How does a protein grip a surface where charges and greasy side chains lie side by side? Covering a charged group costs it some of its water, so a binder must offer a polar partner in return while also fitting the nonpolar surface next door. That is the problem posed by a DUF6176 family protein from Actinomycetes, approached here through a ranked series of nanobody variants. Nothing here is measured: all structures and binding effects are computational predictions.

Target sequence: MRAELTRFRVLPGHSAVVEEWMAFLRRHEAAVRETLPAEKMHVESVFTETVDGVQYLYWYSVQGEGGASVADSTHWLGRVHLDYWDRCIDPDYPPQDLTLCQHVTSQEVEAAARATQ

Starting nanobody: EVQLVESGGGLVQPGGSLRLSCAASGFTFSLYFMSWVRQAPGKGLEWIGRITLSSFTRYNPSLKSLVTISRDNSKNTLYLQMNSLRAEDTATYYCARLTVSFDLRIKGLNSVIDYWGQGTTVTVSS

Numbering runs sequentially along each chain, without an antibody scheme. The nanobody's loops CDR1 and CDR2 meet a helical stretch of the target bearing Arg79, Asp83, Asp86 and Arg87. CDR3 covers target Leu82 and Trp85 and reaches strand residues Glu4, Thr6 and Phe8. Each step modifies the parent, the best design so far.

Problem: What happens when CDR2 takes Arg50Asn and Phe56Asp?

Solution: Computed binding goes down, and the parent stays. In the parent, Arg50 forms a salt bridge with target Asp86, while Phe56 lies against target Asp86 and Arg87. The variant cannot be placed reliably. Removing a positive charge beside an aspartate is a plausible cost, but the two substitutions cannot be judged separately.

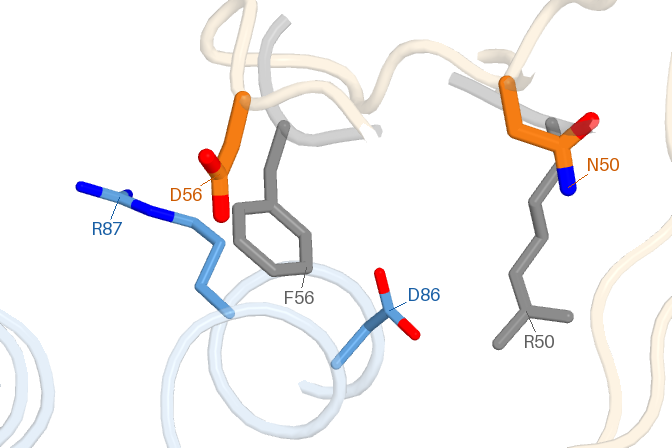
Arg50Asn and Phe56Asp near target Asp86 and Arg87, with old side chains gray, new ones orange and target residues blue. In every panel, a dashed line is a polar contact in that particular model; a bond that most other predictions lack is treated as absent in the text.

Problem: How do Phe102Ile and Lys107Arg fare in CDR3?

Solution: The pair sends computed binding down and is dropped. Binder Phe102 rests on target Trp59, Leu82 and Trp85. Binder Lys107 forms salt bridges with target Glu4 and Asp97, hydrogen-bonds to Thr6, and lies along Phe8 and Pro95. The replacements preserve hydrophobicity and charge yet give no dependable pose, suggesting that shape matters at one or both positions.

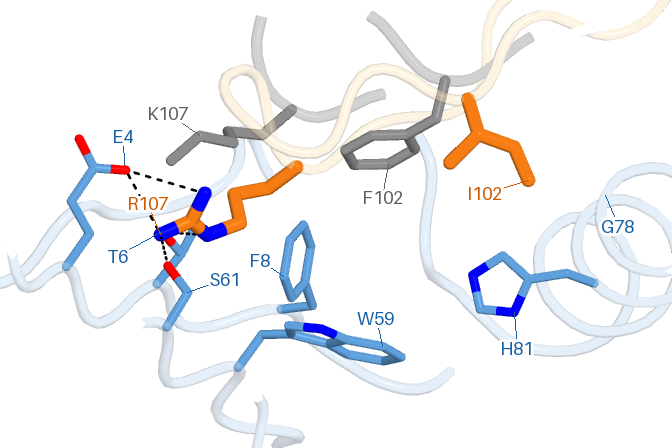
Phe102Ile and Lys107Arg with target Glu4, Thr6, Phe8 and Trp59.

Problem: What follows from Arg50Glu with Lys107His?

Solution: Computed binding goes down sharply, so neither is kept. The arrangement of the complex is uncertain, but both original residues pair with target acids. Glutamate would face target Asp86 with a like charge, and histidine is shorter than lysine and mostly neutral. Either could hurt.

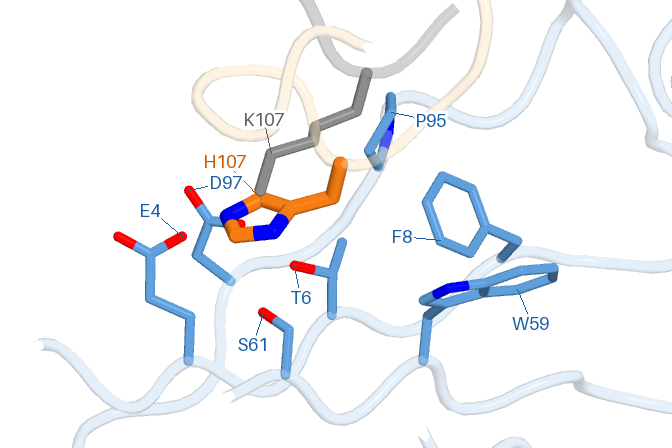
Lys107His with target Glu4, Thr6, Phe8, Pro95 and Asp97.

Problem: And two valines in CDR3, Ser101Val and Lys107Val?

Solution: Computed binding goes far down, leaving the parent in place. Binder Ser101 only grazes the target, whereas valine at 107 cannot reproduce lysine's salt bridges. That makes Lys107Val the likelier cause, though there is no trustworthy pose to check.

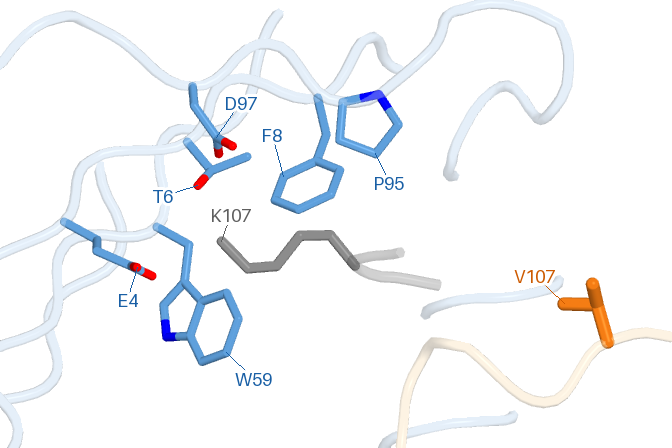
Lys107Val, overlaid on the parent's pose, with target Glu4, Thr6, Phe8 and Asp97.

Problem: What does Thr52Asn do in CDR2?

Solution: Computed binding goes up, and this variant becomes the parent. Threonine hydrogen-bonds to target Asp83; asparagine keeps that bond and adds one to Asp86. Its longer reach and amide donor seem to suit the neighbouring acids, even though binder residues 52 and 56 stop packing against target Asp86.

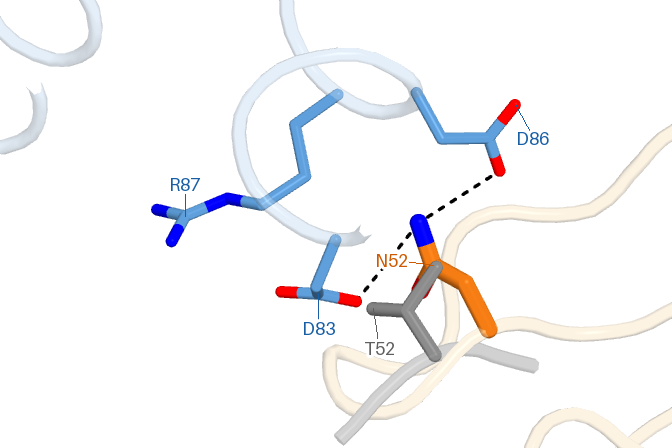
Thr52Asn with target Asp83, Asp86 and Arg87.

Problem: Suppose Tyr32Glu in CDR1 joins Phe56His in CDR2?

Solution: Computed binding holds about level, and the parent is retained. Binder Glu32 keeps tyrosine's contact with target Arg79 and adds a salt bridge. Binder His56 touches target Asp86 as well as Arg87. The new contacts may only repay the cost of shedding water, or the substitutions may offset each other.

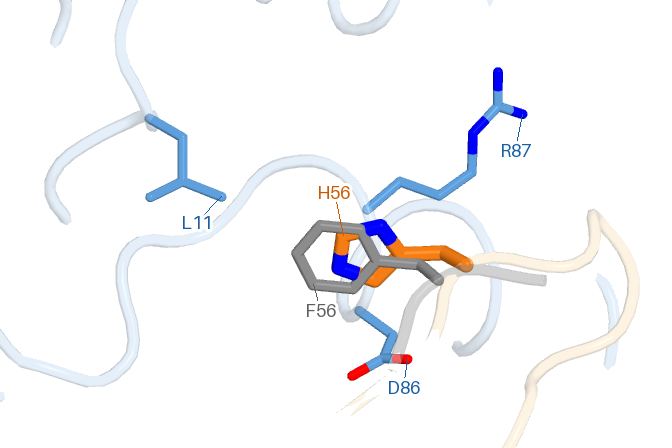
Phe56His with target Leu11, Asp86 and Arg87.

Problem: How about Arg58Lys in CDR2 with Ser101Thr in CDR3?

Solution: Up goes computed binding, and both pass into the new parent. Binder Arg58 has a salt bridge and a hydrogen bond to target Asp86 and leans on Pro91, while lysine scarcely reaches either. Binder Thr101, like serine, only brushes target Val70, Ala71, Ser73 and Leu82. These contacts do not explain the gain, and neither substitution can claim it alone.

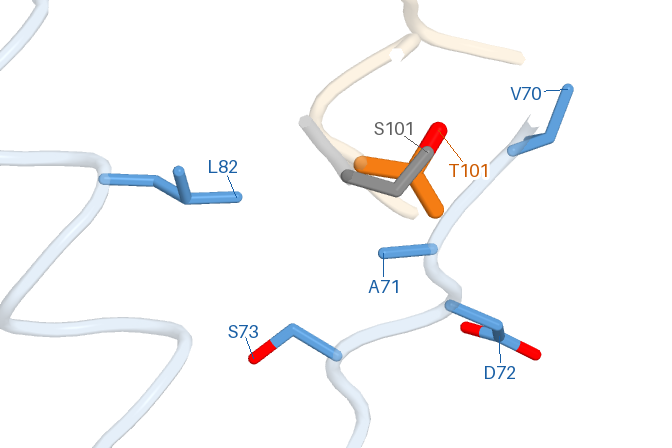
Ser101Thr with target Val70, Ala71, Asp72, Ser73 and Leu82.

Problem: What is the effect of Asp103Gln in CDR3?

Solution: Computed binding goes down steeply, so aspartate stays. It hardly meets target Ser69 and Val70, and glutamine finds no steady partner. The neighbours change, however: backbone hydrogen bonds vanish between binder Phe102 and target Ala71 and between binder Leu104 and target Ser69, although Phe102 gains contact with target Val70. Asp103 may therefore help hold the loop in shape.

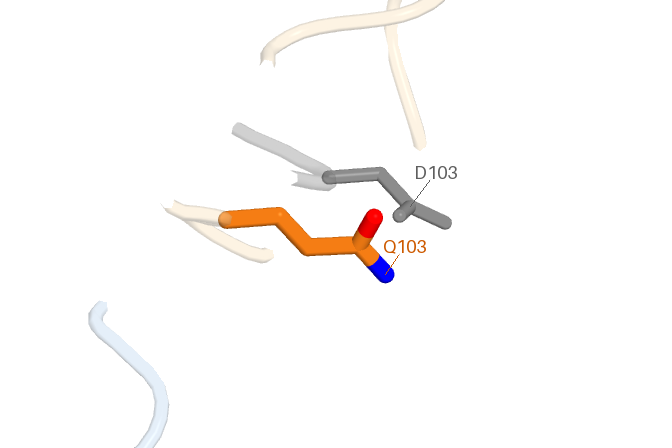
Asp103Gln, with the old binder overlaid on the new pose and no target residue near enough to draw.

Problem: Where do Leu104Phe and Lys107Leu take the design?

Solution: Computed binding goes a long way down, and both are discarded. Binder Leu104 contacts target Ser69 in the parent, but the variant has no credible placement. Leucine at 107 offers hydrocarbon without a charge for target Glu4 and Asp97, a possible cause that this pair alone cannot establish.

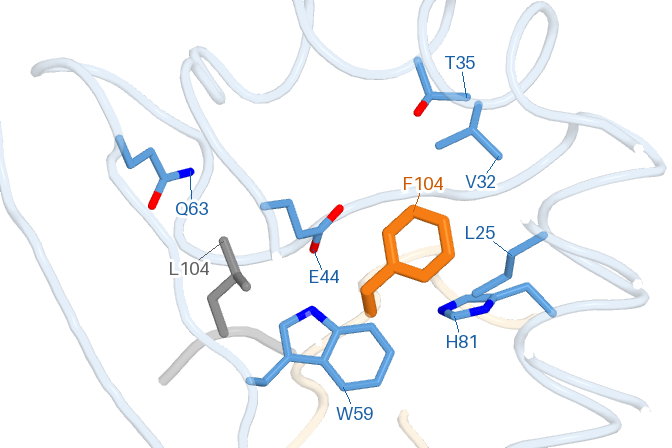
Leu104Phe, overlaid on the parent's pose, with target residues including Trp59, Gln63 and His81.

Problem: What if CDR3 carries Arg105Leu and Lys107Phe?

Solution: Computed binding goes down heavily; the parent stands. Binder Arg105 lies against target Ser69, and Lys107 bridges the target's acids. Both positive charges disappear, and no reliable pose emerges. An aromatic ring is probably a poor partner for carboxylates, though Arg105Leu may contribute.

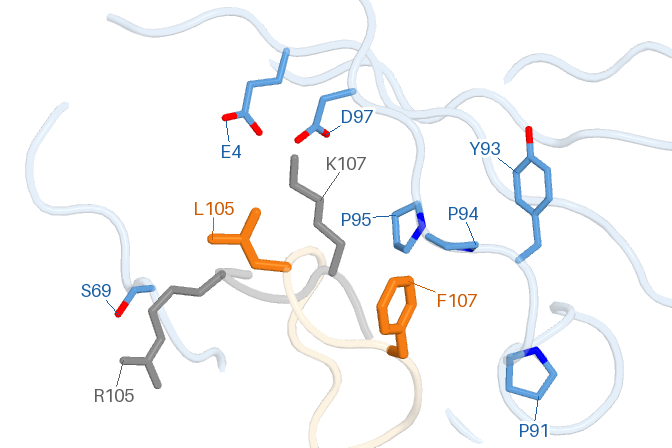
Arg105Leu and Lys107Phe, overlaid on the parent's pose, with target Glu4, Ser69, Pro95 and Asp97.

Problem: What does Leu104Phe do by itself?

Solution: Computed binding is essentially unchanged, and leucine remains. Phenylalanine preserves the backbone hydrogen bond with target Ser69 and spreads onto Val70 and Ala71 without evident benefit. This tolerance points to Lys107Leu as the main liability when the two are combined.

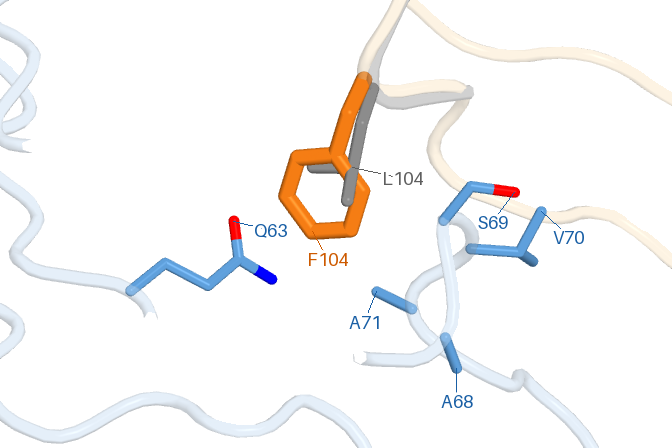
Leu104Phe with target Ser69, Val70 and Ala71.

Problem: How does CDR2 respond to Phe56Glu?

Solution: Computed binding goes up, making this the parent. Like phenylalanine, glutamate rests against target Arg87, but it brings a like charge near Asp86. Binder Asn52 also loses its hold on target Asp83, and binder Leu53 leaves target Val80. An acid may suit the nearby arginine, yet the contacts do not clearly explain the gain. The result does caution against blaming the charge of Phe56Asp in the first step.

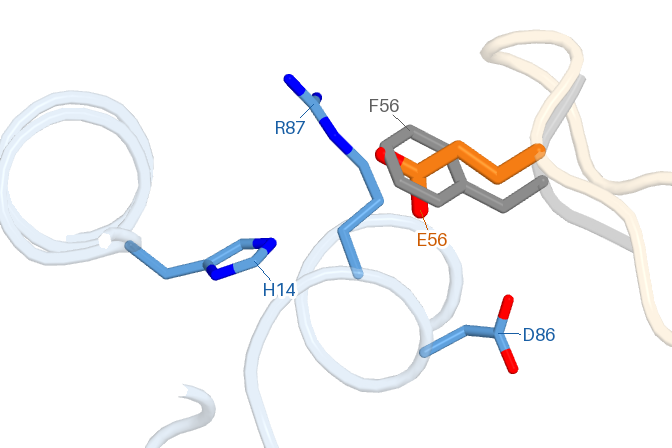
Phe56Glu with target His14, Asp86 and Arg87.

Problem: What comes of adding a hydroxyl to CDR3 through Phe102Tyr?

Solution: There is little movement in computed binding, so phenylalanine is kept. Either ring sits against target Trp85, and the hydroxyl gains no evident partner.

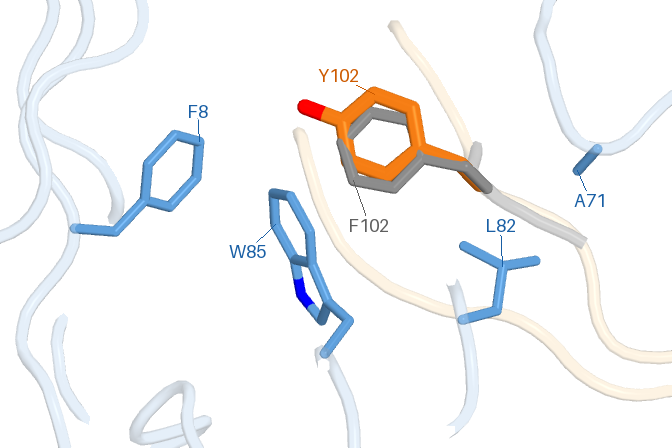
Phe102Tyr with target Phe8, Ala71, Leu82 and Trp85.

Problem: And moving a branch point in CDR2, with Leu53Ile?

Solution: Computed binding stays about the same, as does the parent's claim to be carried forward. Both isomers touch target Asp83 and hydrogen-bond to it through their backbone. Isoleucine also reaches target Arg79, and binder Ser54 gains a backbone bond to Asp83, but either branched side chain appears adequate.

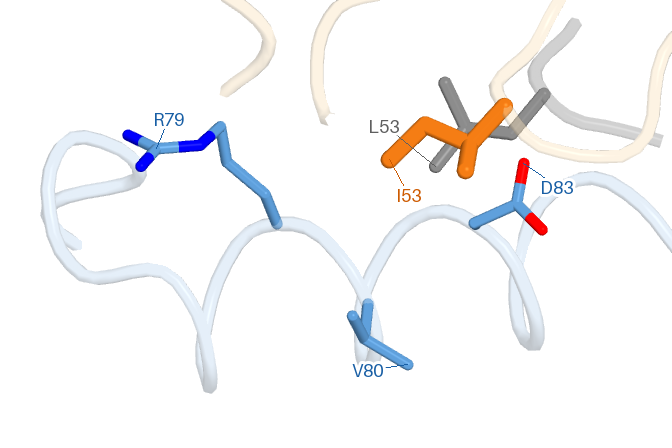
Leu53Ile with target Arg79, Val80 and Asp83.

Problem: What results when Leu31Tyr in CDR1 accompanies Lys107His?

Solution: Computed binding goes down, and the pair is set aside. Binder Tyr31 keeps leucine's contact with target Trp76, adding Val80 and a backbone hydrogen bond to Arg79. Binder His107 still lies against target Thr6, Phe8 and Pro95, but a hydrogen bond to Asp97 replaces lysine's salt bridges and its bond to Thr6. The lost charge pairing probably outweighs the added packing.

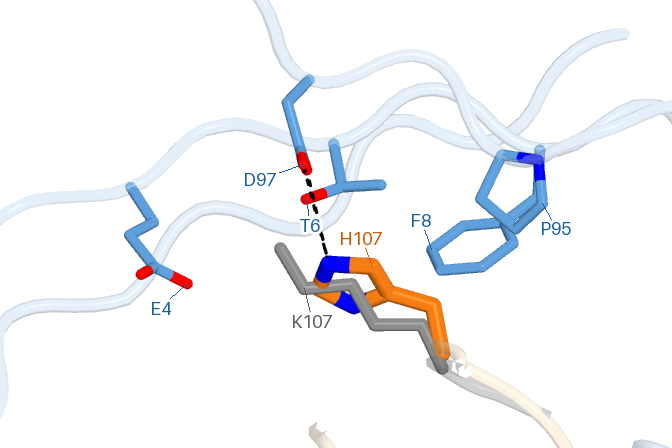
Lys107His with target Glu4, Thr6, Phe8, Pro95 and Asp97.

Problem: How does Tyr32Met fare in CDR1?

Solution: Computed binding barely shifts, and tyrosine stays. Methionine keeps the packing against target Arg79 but loses the hydrogen bond, while binder Glu56 gains a salt bridge with target Arg87. The lost bond may be worth little, or the new bridge may compensate.

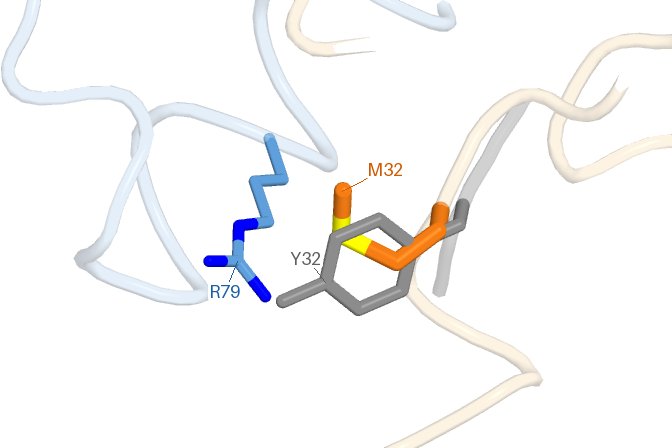
Tyr32Met with target Arg79.

Problem: What do Asn52Thr and Leu53Ser do together in CDR2?

Solution: They send computed binding far down, and the parent is kept. Binder Asn52 hydrogen-bonds to target Asp86, and binder Leu53 covers target Asp83; the variant has no convincing pose. Threonine at 52 has already ranked below asparagine but allows a pose in the starting design, so losing leucine's bulk plausibly adds to the damage.

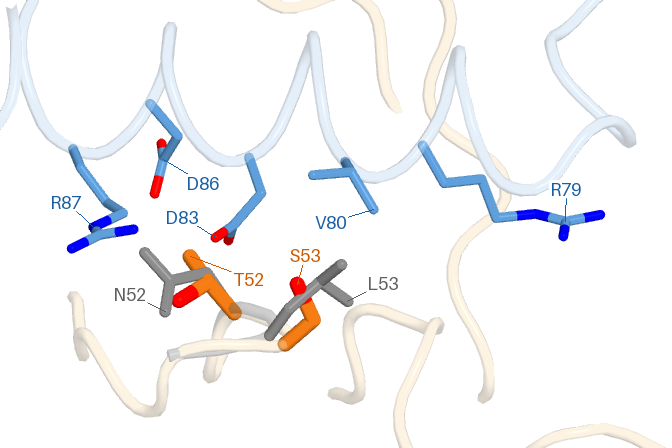
Asn52Thr and Leu53Ser, overlaid on the parent's pose, with target Arg79, Val80, Asp83, Asp86 and Arg87.

The best design of the series carries Thr52Asn, Phe56Glu, Arg58Lys and Ser101Thr. Its computed binding is far above that of the start, and its predicted interface is moderately confident.

Final nanobody: EVQLVESGGGLVQPGGSLRLSCAASGFTFSLYFMSWVRQAPGKGLEWIGRINLSSETKYNPSLKSLVTISRDNSKNTLYLQMNSLRAEDTATYYCARLTVTFDLRIKGLNSVIDYWGQGTTVTVSS

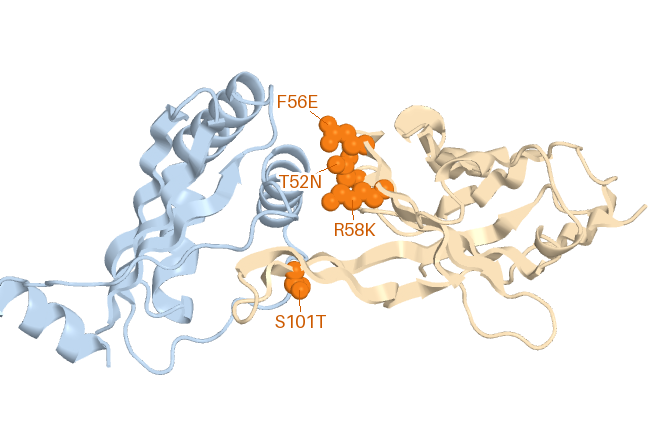
The whole final complex, with the target pale blue, the binder pale orange and side chains that differ from the start as orange spheres.

What, then, does this target want from a binder? The predictions favor lysine at 107, with its charged tip between target Glu4 and Asp97 and its hydrocarbon stem along Phe8 and Pro95. Every variant replacing it ranks lower, although each also carries a second substitution. They favor Asp103 over glutamine too, perhaps for loop shape. Binder Val100, Phe102 and Leu109 cover the nonpolar patch at target Leu82 and Trp85, and tyrosine serves about equally at 102.

Along the target's helix, the predictions favor binder Arg50 and Asn52 facing target Asp86, leucine or isoleucine at 53 against target Asp83, and glutamate at 56 beside target Arg87. Binder Lys58 and Thr101 are supported only as a pair, while positions 32 and 104 appear tolerant. They argue against stripping the positive charges that meet the target's acids, shrinking positions 52 and 53 together, or assuming that an added contact means stronger predicted binding.